User: The target is the psi subunit of Shewanella DNA polymerase III: MNSYLHAMGITEWQPKSAQITEGLWLLSDNSAEVSLEHPLVQEVLKLLDVDSRDCQIASSDTAAKIASANVLWDMRAQAQTGRLRSQPLPMLCQSAQGKRDLWQQIWQLQVQQQQ

The starting design is an 84-residue minibinder: MKKKKMKKRRKLMKSQYKEAKKLLKLLKKYKSEEAKQAISFIEFFIADYKWAKTVDDPDELARISDDFAEFFADVSAFAKRVLQ

This is the structural model for those sequences.
């Protein structure tokens, strides 16, 4: 315990950017909406040559801690990070435009992988 | 009623899936970058079918089958343009 910080009235400092920097992550506002067994999720991973065993799903406070470089697919309503970004999976599944937009991102990554 | 409409919608989605698989086989004969792109697009569409065919709720199926037909139209148009 750092007694000098408490004596000066300073609250224990924690970095705002304490981040998770390992693994590949799928982000969701509600983790119950996303499953690694979902056929569309499986195909996205297959097209990117990613093993589902290397992936994890995060939501809420955990999602906020994940470094942008480790976000494979951001499926939150205000998705702003990740190699792939889409609307939430239930909405994506009912949106031809959303699926086209997601596939275009996948194709760009597939082109990069060929280089 | 709803059961009849669901059966009709599933039958349509299956026919679109079968056509997509036919286009996929044709595209795989080509090595162009446009063919590779179309193959990737069709494979994504086929995965959408694998999930869409499991939907049991009539109202949800109605929305999904309409979106699936729109998605199929995009995928098939792209594939056919590449095959010309």
């Amino acid at each position: 315990m750092n007694s000098y910080l408490h004596a000066m009235g300073i609250t224990e400092w924690q970095p705002k950017s304490a981040q998770i920097t390992e693994g590949l992550w799928l982000l969701s506002d509600n983790s119950a909406e996303v499953s690694l067994e979902h056929p569309l999720v499986q195909e996205v991973l297959k097209l990117l040559d990613v093993d589902s065993r290397d992936c994890q799903i995060a939501s809420s406070d955990t999602a906020a801690k994940i470094a942008s470089a480790n976000v494979l697919w951001d499926m939150r309503a205000q998705a702003q990070t990740g190699r792939l970004r889409s609307q939430p999976l239930p909405m994506l599944c009912q949106s031809a435009q959303g699926k086209r937009d997601l596939w275009q991102q996948i194709w760009q990554l597939q082109v990069q992988q060929q280089q | 009623m709803k059961k009849k409409k669901m059966k009709k919608r599933r039958k349509l989605m299956k026919s679109q899936y079968k056509e997509a698989k036919k286009l996929l086989k044709l595209l795989k004969k080509y090595k162009s970058e446009e063919a590779k792109q179309a193959i990737s697009f069709i494979e994504f569409f086929i995965a959408d079918y694998k999930w869409a065919k499991t939907v049991d709720d009539p109202d949800e199926l109605a929305r999904i089958s309409d979106d699936f037909a729109e998605f199929f139209a995009d995928v098939s148009a792209f594939a056919k343009r590449v095959l010309q």

What does the site look like?

Expert: The target offers a mostly helical surface, with a hydrophobic stretch formed by Leu40, Leu47, Trp103, Ile106 and Trp107. Nearby are its positive Lys99 and Arg100 and its negative Glu43. Binder helix 2 lies along the hydrophobic stretch, while helix 3 meets the target from Gln94 to Arg100. All structures and binding outcomes here are computed predictions, not measurements.

User: What does the first step, Q37L/E70S/F71I, do?

Expert: Predicted binding is greatly reduced relative to the start. On binder helix 3, Ser70 makes hydrogen bonds to target Arg100 in place of a salt bridge, and Ile71 loses the phenylalanine's contact with that arginine. Leu37, on helix 2, still meets both target tryptophans. A looser hold on Arg100 may be responsible, but the edits are not separated.

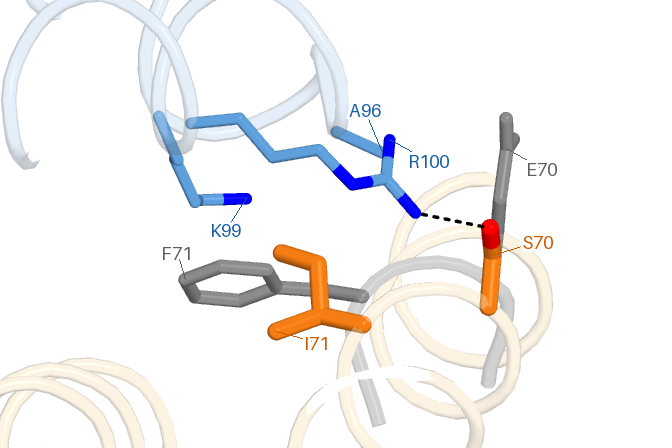
F71I and E70S, with old side chains in gray, new ones in orange, and target Ala96, Lys99 and Arg100 in blue. Throughout, dashed lines are the polar contacts of just the one model drawn; the discussion ignores those that don't recur across predictions.

User: And F41K/F71A?

Expert: It comes out behind the start in the prediction. Binder Lys41, on helix 2, still touches target Trp103. Ala71, however, has no lasting contact where the ring lay against target Lys99 and Arg100, and binder Asp74 loses its salt bridge to Arg100. Those losses may outweigh new contacts at the target tryptophans.

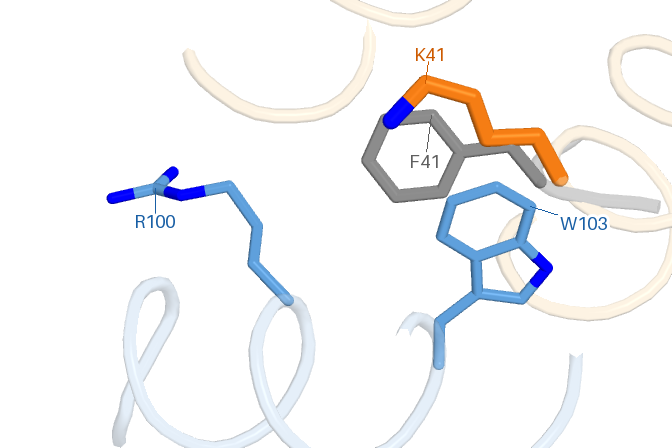
F41K beside target Arg100 and Trp103.

User: How does D48N/R63K fare?

Expert: Predicted binding is reduced. On binder helix 2, neutral Asn48 stays against target Lys99 but cannot form the aspartate's salt bridge. On helix 3, Lys63 only grazes target Gln94, to which the arginine made a hydrogen bond. Either loss could matter.

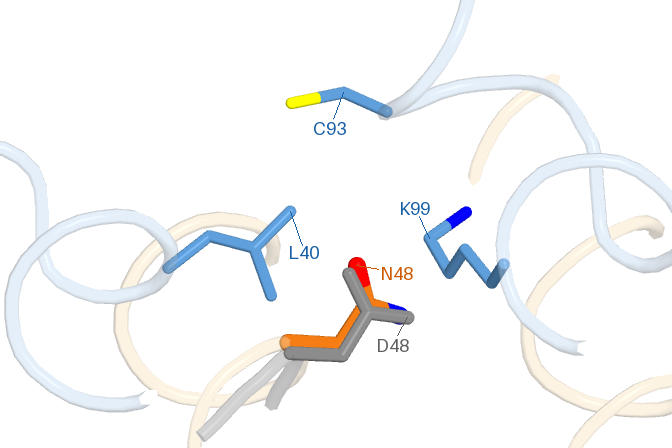
D48N with target Leu40, Cys93 and Lys99.

User: What about D67Y alone?

Expert: This edit falls behind the start in the prediction. Asp67, on binder helix 3, rests against target Gln94 and Ser95, whereas tyrosine keeps only Gln94. Binder Phe44 also loses target Leu40. The bulky ring may shift how the binder sits, despite a new salt bridge from binder Lys50 to target Glu43.

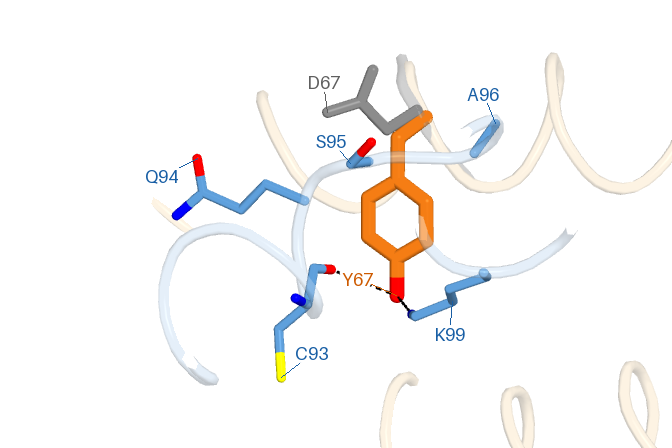
D67Y near target Gln94, Ser95, Ala96 and Lys99.

User: What happens with F41W/E43D?

Expert: Predicted binding is essentially unchanged, so the start remains the best design so far. Binder Trp41 reaches target Arg100 as well as Trp103. Binder Asp43, on helix 2, still puts a negative charge near the target's own Glu43, as the glutamate did.

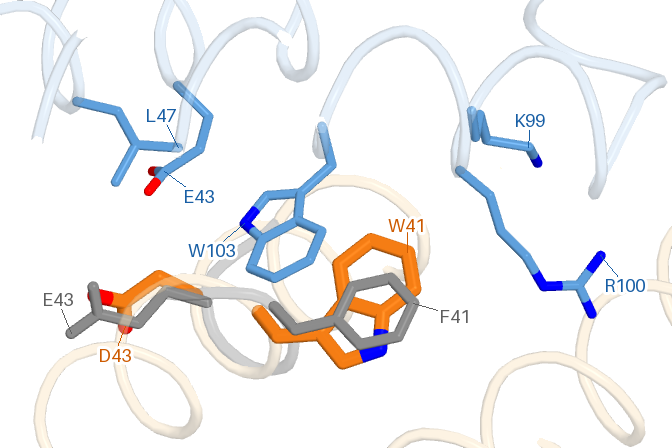
F41W and E43D with target Glu43, Arg100 and Trp103.

User: And Q37R?

Expert: Here predicted binding is reduced. Binder Arg37 lies against target Trp103 and Trp107, as the glutamine did. Farther along the helix, binder Lys50 leaves target Pro39 for a salt bridge with target Glu43, but also approaches the target's positive Lys46. These mixed changes give no clear explanation.

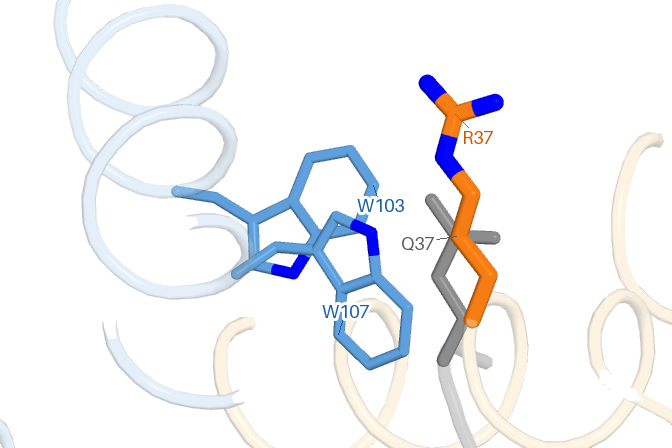
Q37R beside target Trp103 and Trp107.

User: What does E33S/W51Y do?

Expert: It comes out ahead in the prediction, and both edits are carried forward. They lie toward opposite ends of binder helix 2. Glu33 only brushed target Trp107 and Gln114, and Ser33 brushes just Trp107. Tyr51 keeps a ring against target His38 and Cys93, though in this model it lacks the tryptophan's contact with Pro39. The contacts do not explain the gain.

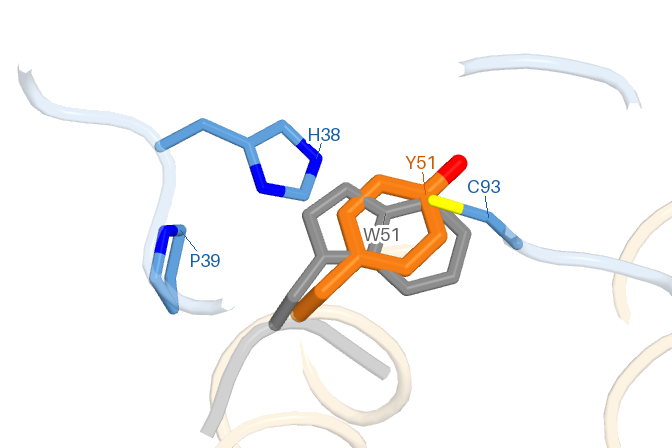
W51Y with target His38, Pro39 and Cys93.

User: On that design, how does D67L/F71D fare?

Expert: Predicted binding is sharply reduced. In the best design so far, binder Asp67 forms hydrogen bonds to the backbone of target Ser95 and Ala96 and a salt bridge with Lys99. A leucine side chain can do neither. Binder Asp71 also loses the phenylalanine's packing against Lys99. Polar and nonpolar groups seem to have traded places unfavorably.

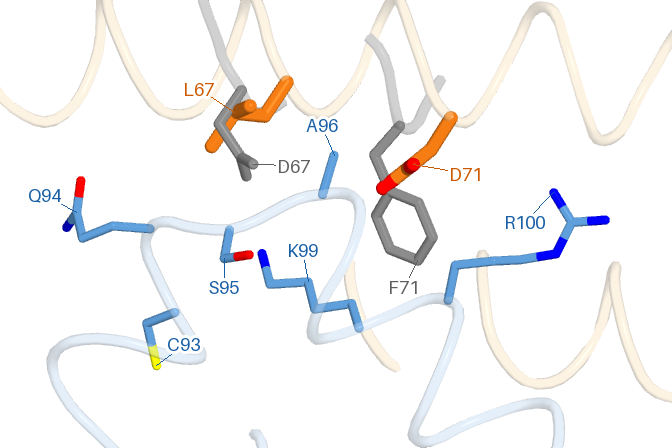
D67L and F71D near target Ser95, Ala96, Lys99 and Arg100.

User: What about D48W/F71E?

Expert: The prediction puts it far behind. Binder Trp48 adds contacts with target Leu40, Leu92 and Cys93 but gives up the salt bridge to Lys99. Binder Glu71 touches target Ala96 and Lys99 without replacing that bridge. The added packing apparently cannot make up for the lost charge pair, the lost ring at 71, or both.

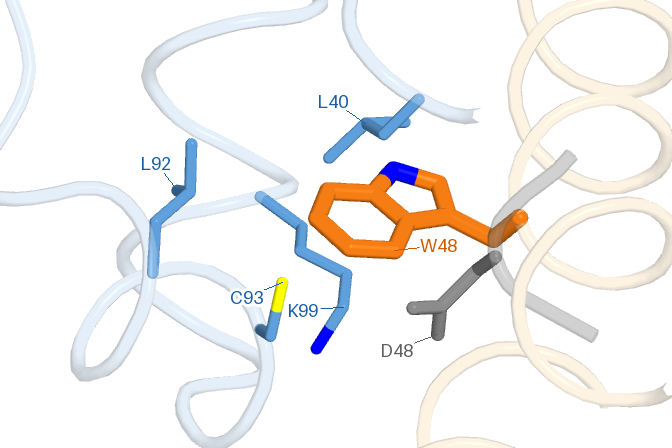
D48W among target Leu40, Leu92, Cys93 and Lys99.

User: And F44L?

Expert: Predicted binding is improved, and Leu44 joins the best design so far. In the middle of binder helix 2, Phe44 touched target Leu40, Leu47, Lys99, Leu102, Trp103 and Ile106, while leucine keeps Leu40 and Trp103. Elsewhere, binder Lys36 reaches target Trp107, binder Gln37 gains a backbone hydrogen bond with Trp103, and binder Phe71 meets target Ala96. The smaller hydrophobic side chain may let its neighbors settle more closely.

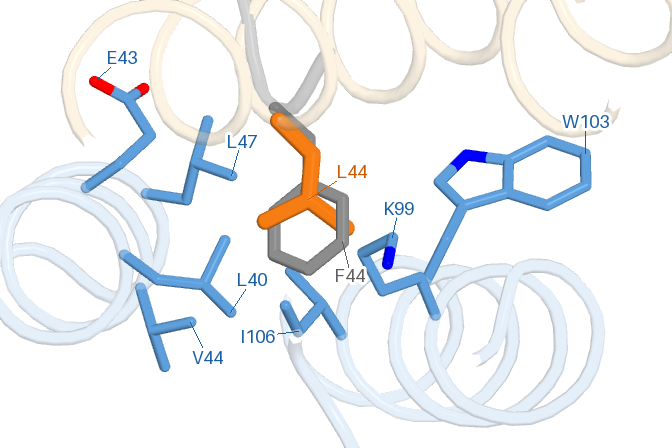
F44L with target Leu40, Leu47, Trp103 and Ile106.

User: What happens with E43Y/A47R/R63K?

Expert: There is a large reduction in predicted binding. Binder Tyr43 removes the like-charge pairing with target Glu43, and Arg47, on helix 2, forms a salt bridge with that glutamate. Yet binder Lys63 loses the hydrogen bond to target Gln94, and binder Tyr51 and Phe71 each lose some packing. Arginine may crowd the spot where alanine fitted against target Leu40 and Glu43, though this step does not isolate it.

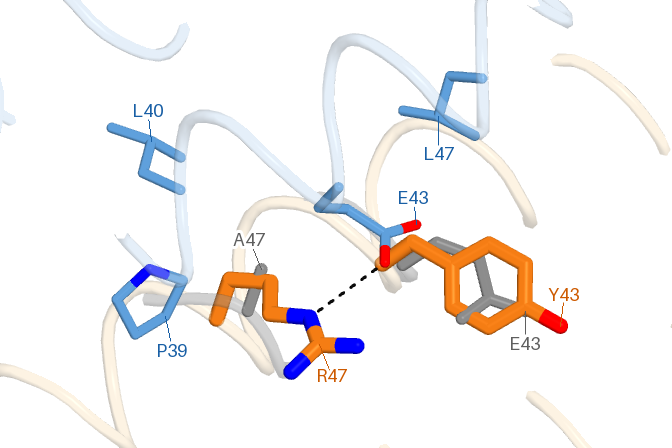
A47R and E43Y near target Pro39, Leu40, Glu43 and Leu47.

User: How does S33L/S40T/F41A fare?

Expert: This combination comes out ahead in the prediction and is carried forward. All three edits sit on binder helix 2. Leu33 rests against target Trp107, which serine only brushed. Thr40 keeps the serine's hydrogen bond to target Gln110 and, with its extra methyl group, packs against target Leu47, Trp103 and Ile106. Ala41 still touches Trp103.

Binder Leu44 also moves from target Leu40 to Leu47 and Ile106, and binder Glu70 gains a salt bridge to target Arg100. Fuller coverage of the hydrophobic stretch is a plausible reason, but no single edit can take the credit.

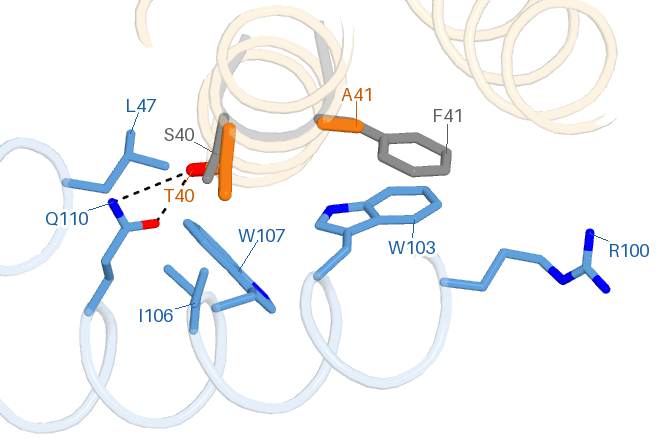
S40T and F41A with target Leu47, Trp103, Ile106 and Gln110.

User: What about A47R by itself?

Expert: Predicted binding is greatly reduced, and the model finds no reliable placement for the binder, so there are no new contacts to read. Binder Ala47 sits against target Leu40 and Glu43, where a long, charged side chain is probably hard to accommodate.

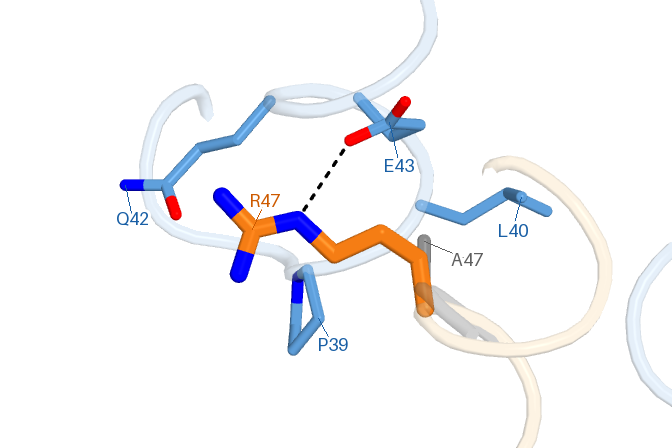
A47R beside target Pro39, Leu40, Gln42 and Glu43.

User: And Q37E/E43K?

Expert: The prediction is about level, and the edits are not kept. Binder Glu37 reproduces the glutamine's contacts with target Trp103 and Trp107. Binder Lys43 still lies against target Glu43 and Leu47, removing the like-charge pairing without forming a salt bridge. That repulsion may cost little, unless the two edits offset each other.

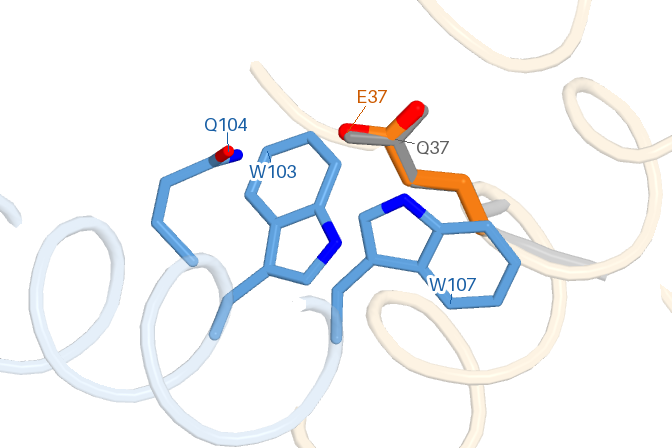
Q37E with target Trp103, Gln104 and Trp107.

User: What does the reversal Y51W do?

Expert: It leaves predicted binding roughly unchanged, so Tyr51 stays. Either ring now contacts target His38, Pro39 and Cys93, while at target Gln94, binder Ile64 gains contact as Arg63 loses it. Position 51 appears to accept both aromatics, which cautions against crediting the earlier gain to tyrosine alone.

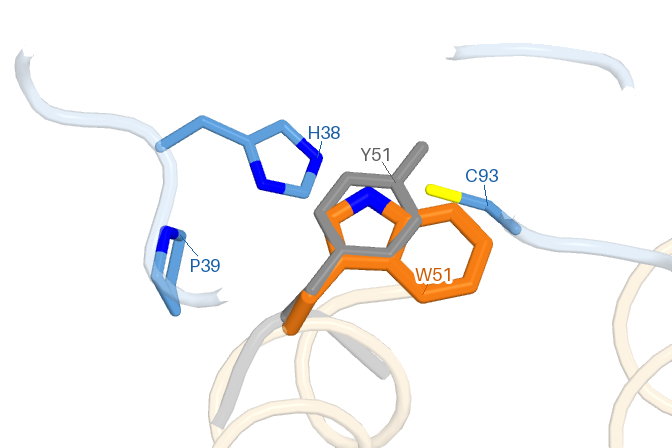
Y51W beside target His38, Pro39 and Cys93.

User: What about L44M/D67Y/E70D?

Expert: It comes out far behind in the prediction, with no dependable bound arrangement. Beforehand, binder Leu44 lay in the hydrophobic stretch, Asp67 rested along target Gln94 to Ala96, and Glu70 paired with target Arg100. D67Y was unfavorable alone and may contribute, but the effects of the other two edits are unknown.

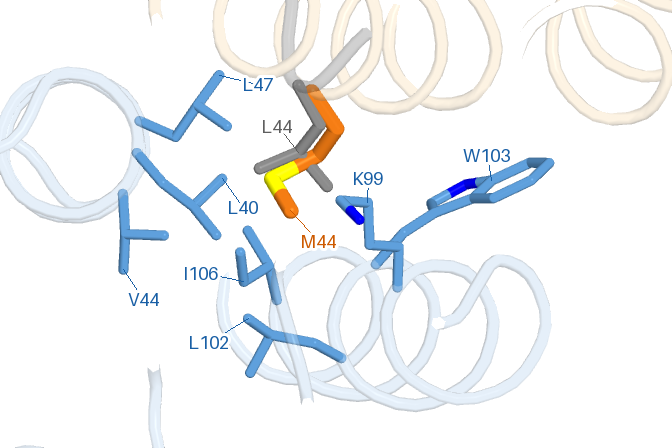
L44M among target Leu40, Leu47, Trp103 and Ile106.

User: How does D48N/F78M fare?

Expert: Predicted binding is strongly reduced. Binder Asn48 again loses the salt bridge to target Lys99, while Met78, on helix 3, keeps the phenylalanine's contact with target Trp103. Binder Gln37 loses its backbone hydrogen bond, and Phe71 leaves target Arg100. Every replacement of Asp48 has fallen behind, suggesting that its charge matters, although each came with another edit.

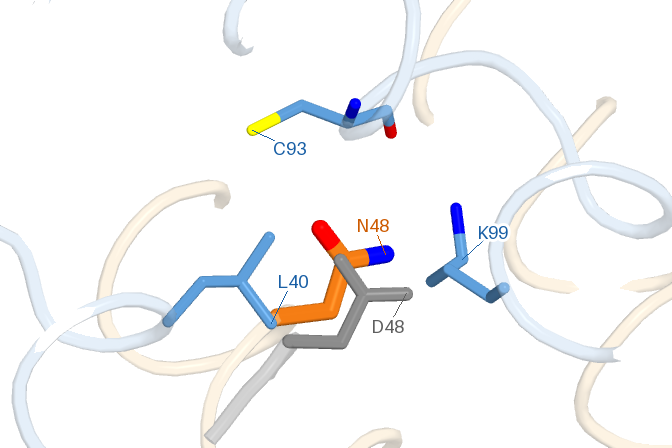
D48N near target Leu40, Cys93 and Lys99.

User: And L44V?

Expert: This edit lands far behind in the prediction. Binder Leu44 packs against target Leu47, Trp103 and Ile106, whereas valine only skims the nearby surface. Although leucine improved on the larger phenylalanine, valine seems too short to fill the space.

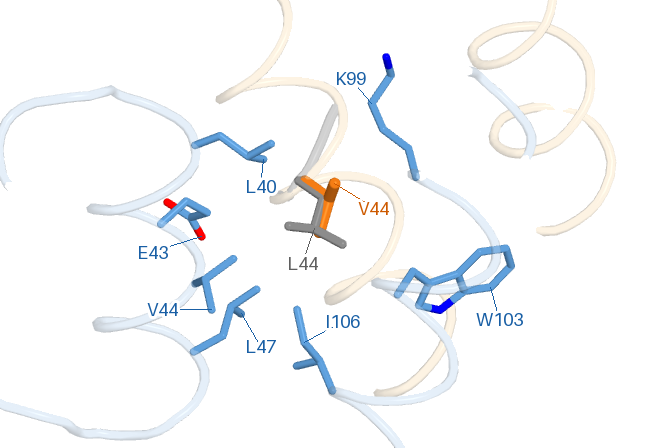
L44V with target Leu40, Leu47, Trp103 and Ile106.

User: Which design is best overall?

Expert: The one carrying E33L/S40T/F41A/F44L/W51Y. Its predicted binding is greatly improved over the start, and its interface is modeled with confidence.

Its sequence is: MKKKKMKKRRKLMKSQYKEAKKLLKLLKKYKSLEAKQAITAIELFIADYKYAKTVDDPDELARISDDFAEFFADVSAFAKRVLQ

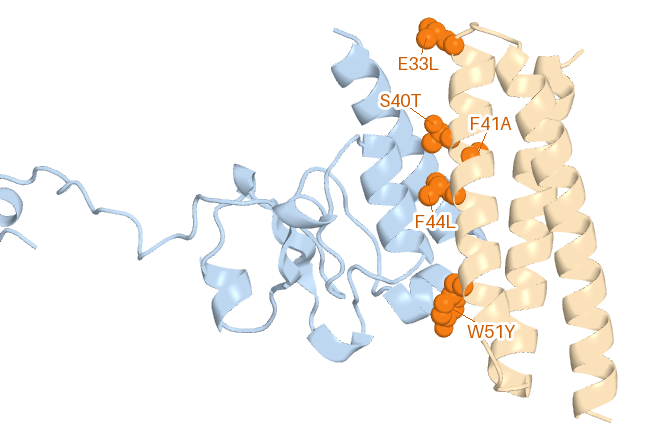
The whole final complex, with the target in pale blue, the binder in pale orange and side chains that differ from the start as orange spheres.

User: What does this target want from a binder?

Expert: The predictions favor a helix fitted closely to target Leu47, Trp103, Ile106 and Trp107. The clearest preferences on the binder are leucine at 44, over phenylalanine or valine, and small alanine at 47, over arginine. Binder Leu33, Thr40 and Ala41 are favored as a group, with threonine supplying both packing and a hydrogen bond. Binder Gln37 suits the target tryptophans, and position 51 takes tyrosine or tryptophan.

Around target Lys99 and Arg100, the predictions favor acidic binder residues at 48, 67, 70 and 74, with Phe71 packed against the two basic side chains. Most of that evidence comes from combined edits, and for Asp74 from contacts alone.

They disfavor arginine at binder 37 or 47, valine at 44, tyrosine at 67, and combinations that remove Asp48 or Phe71. An added contact or salt bridge does not by itself ensure better predicted binding, so each side chain is best judged together with its effect on the rest of the interface.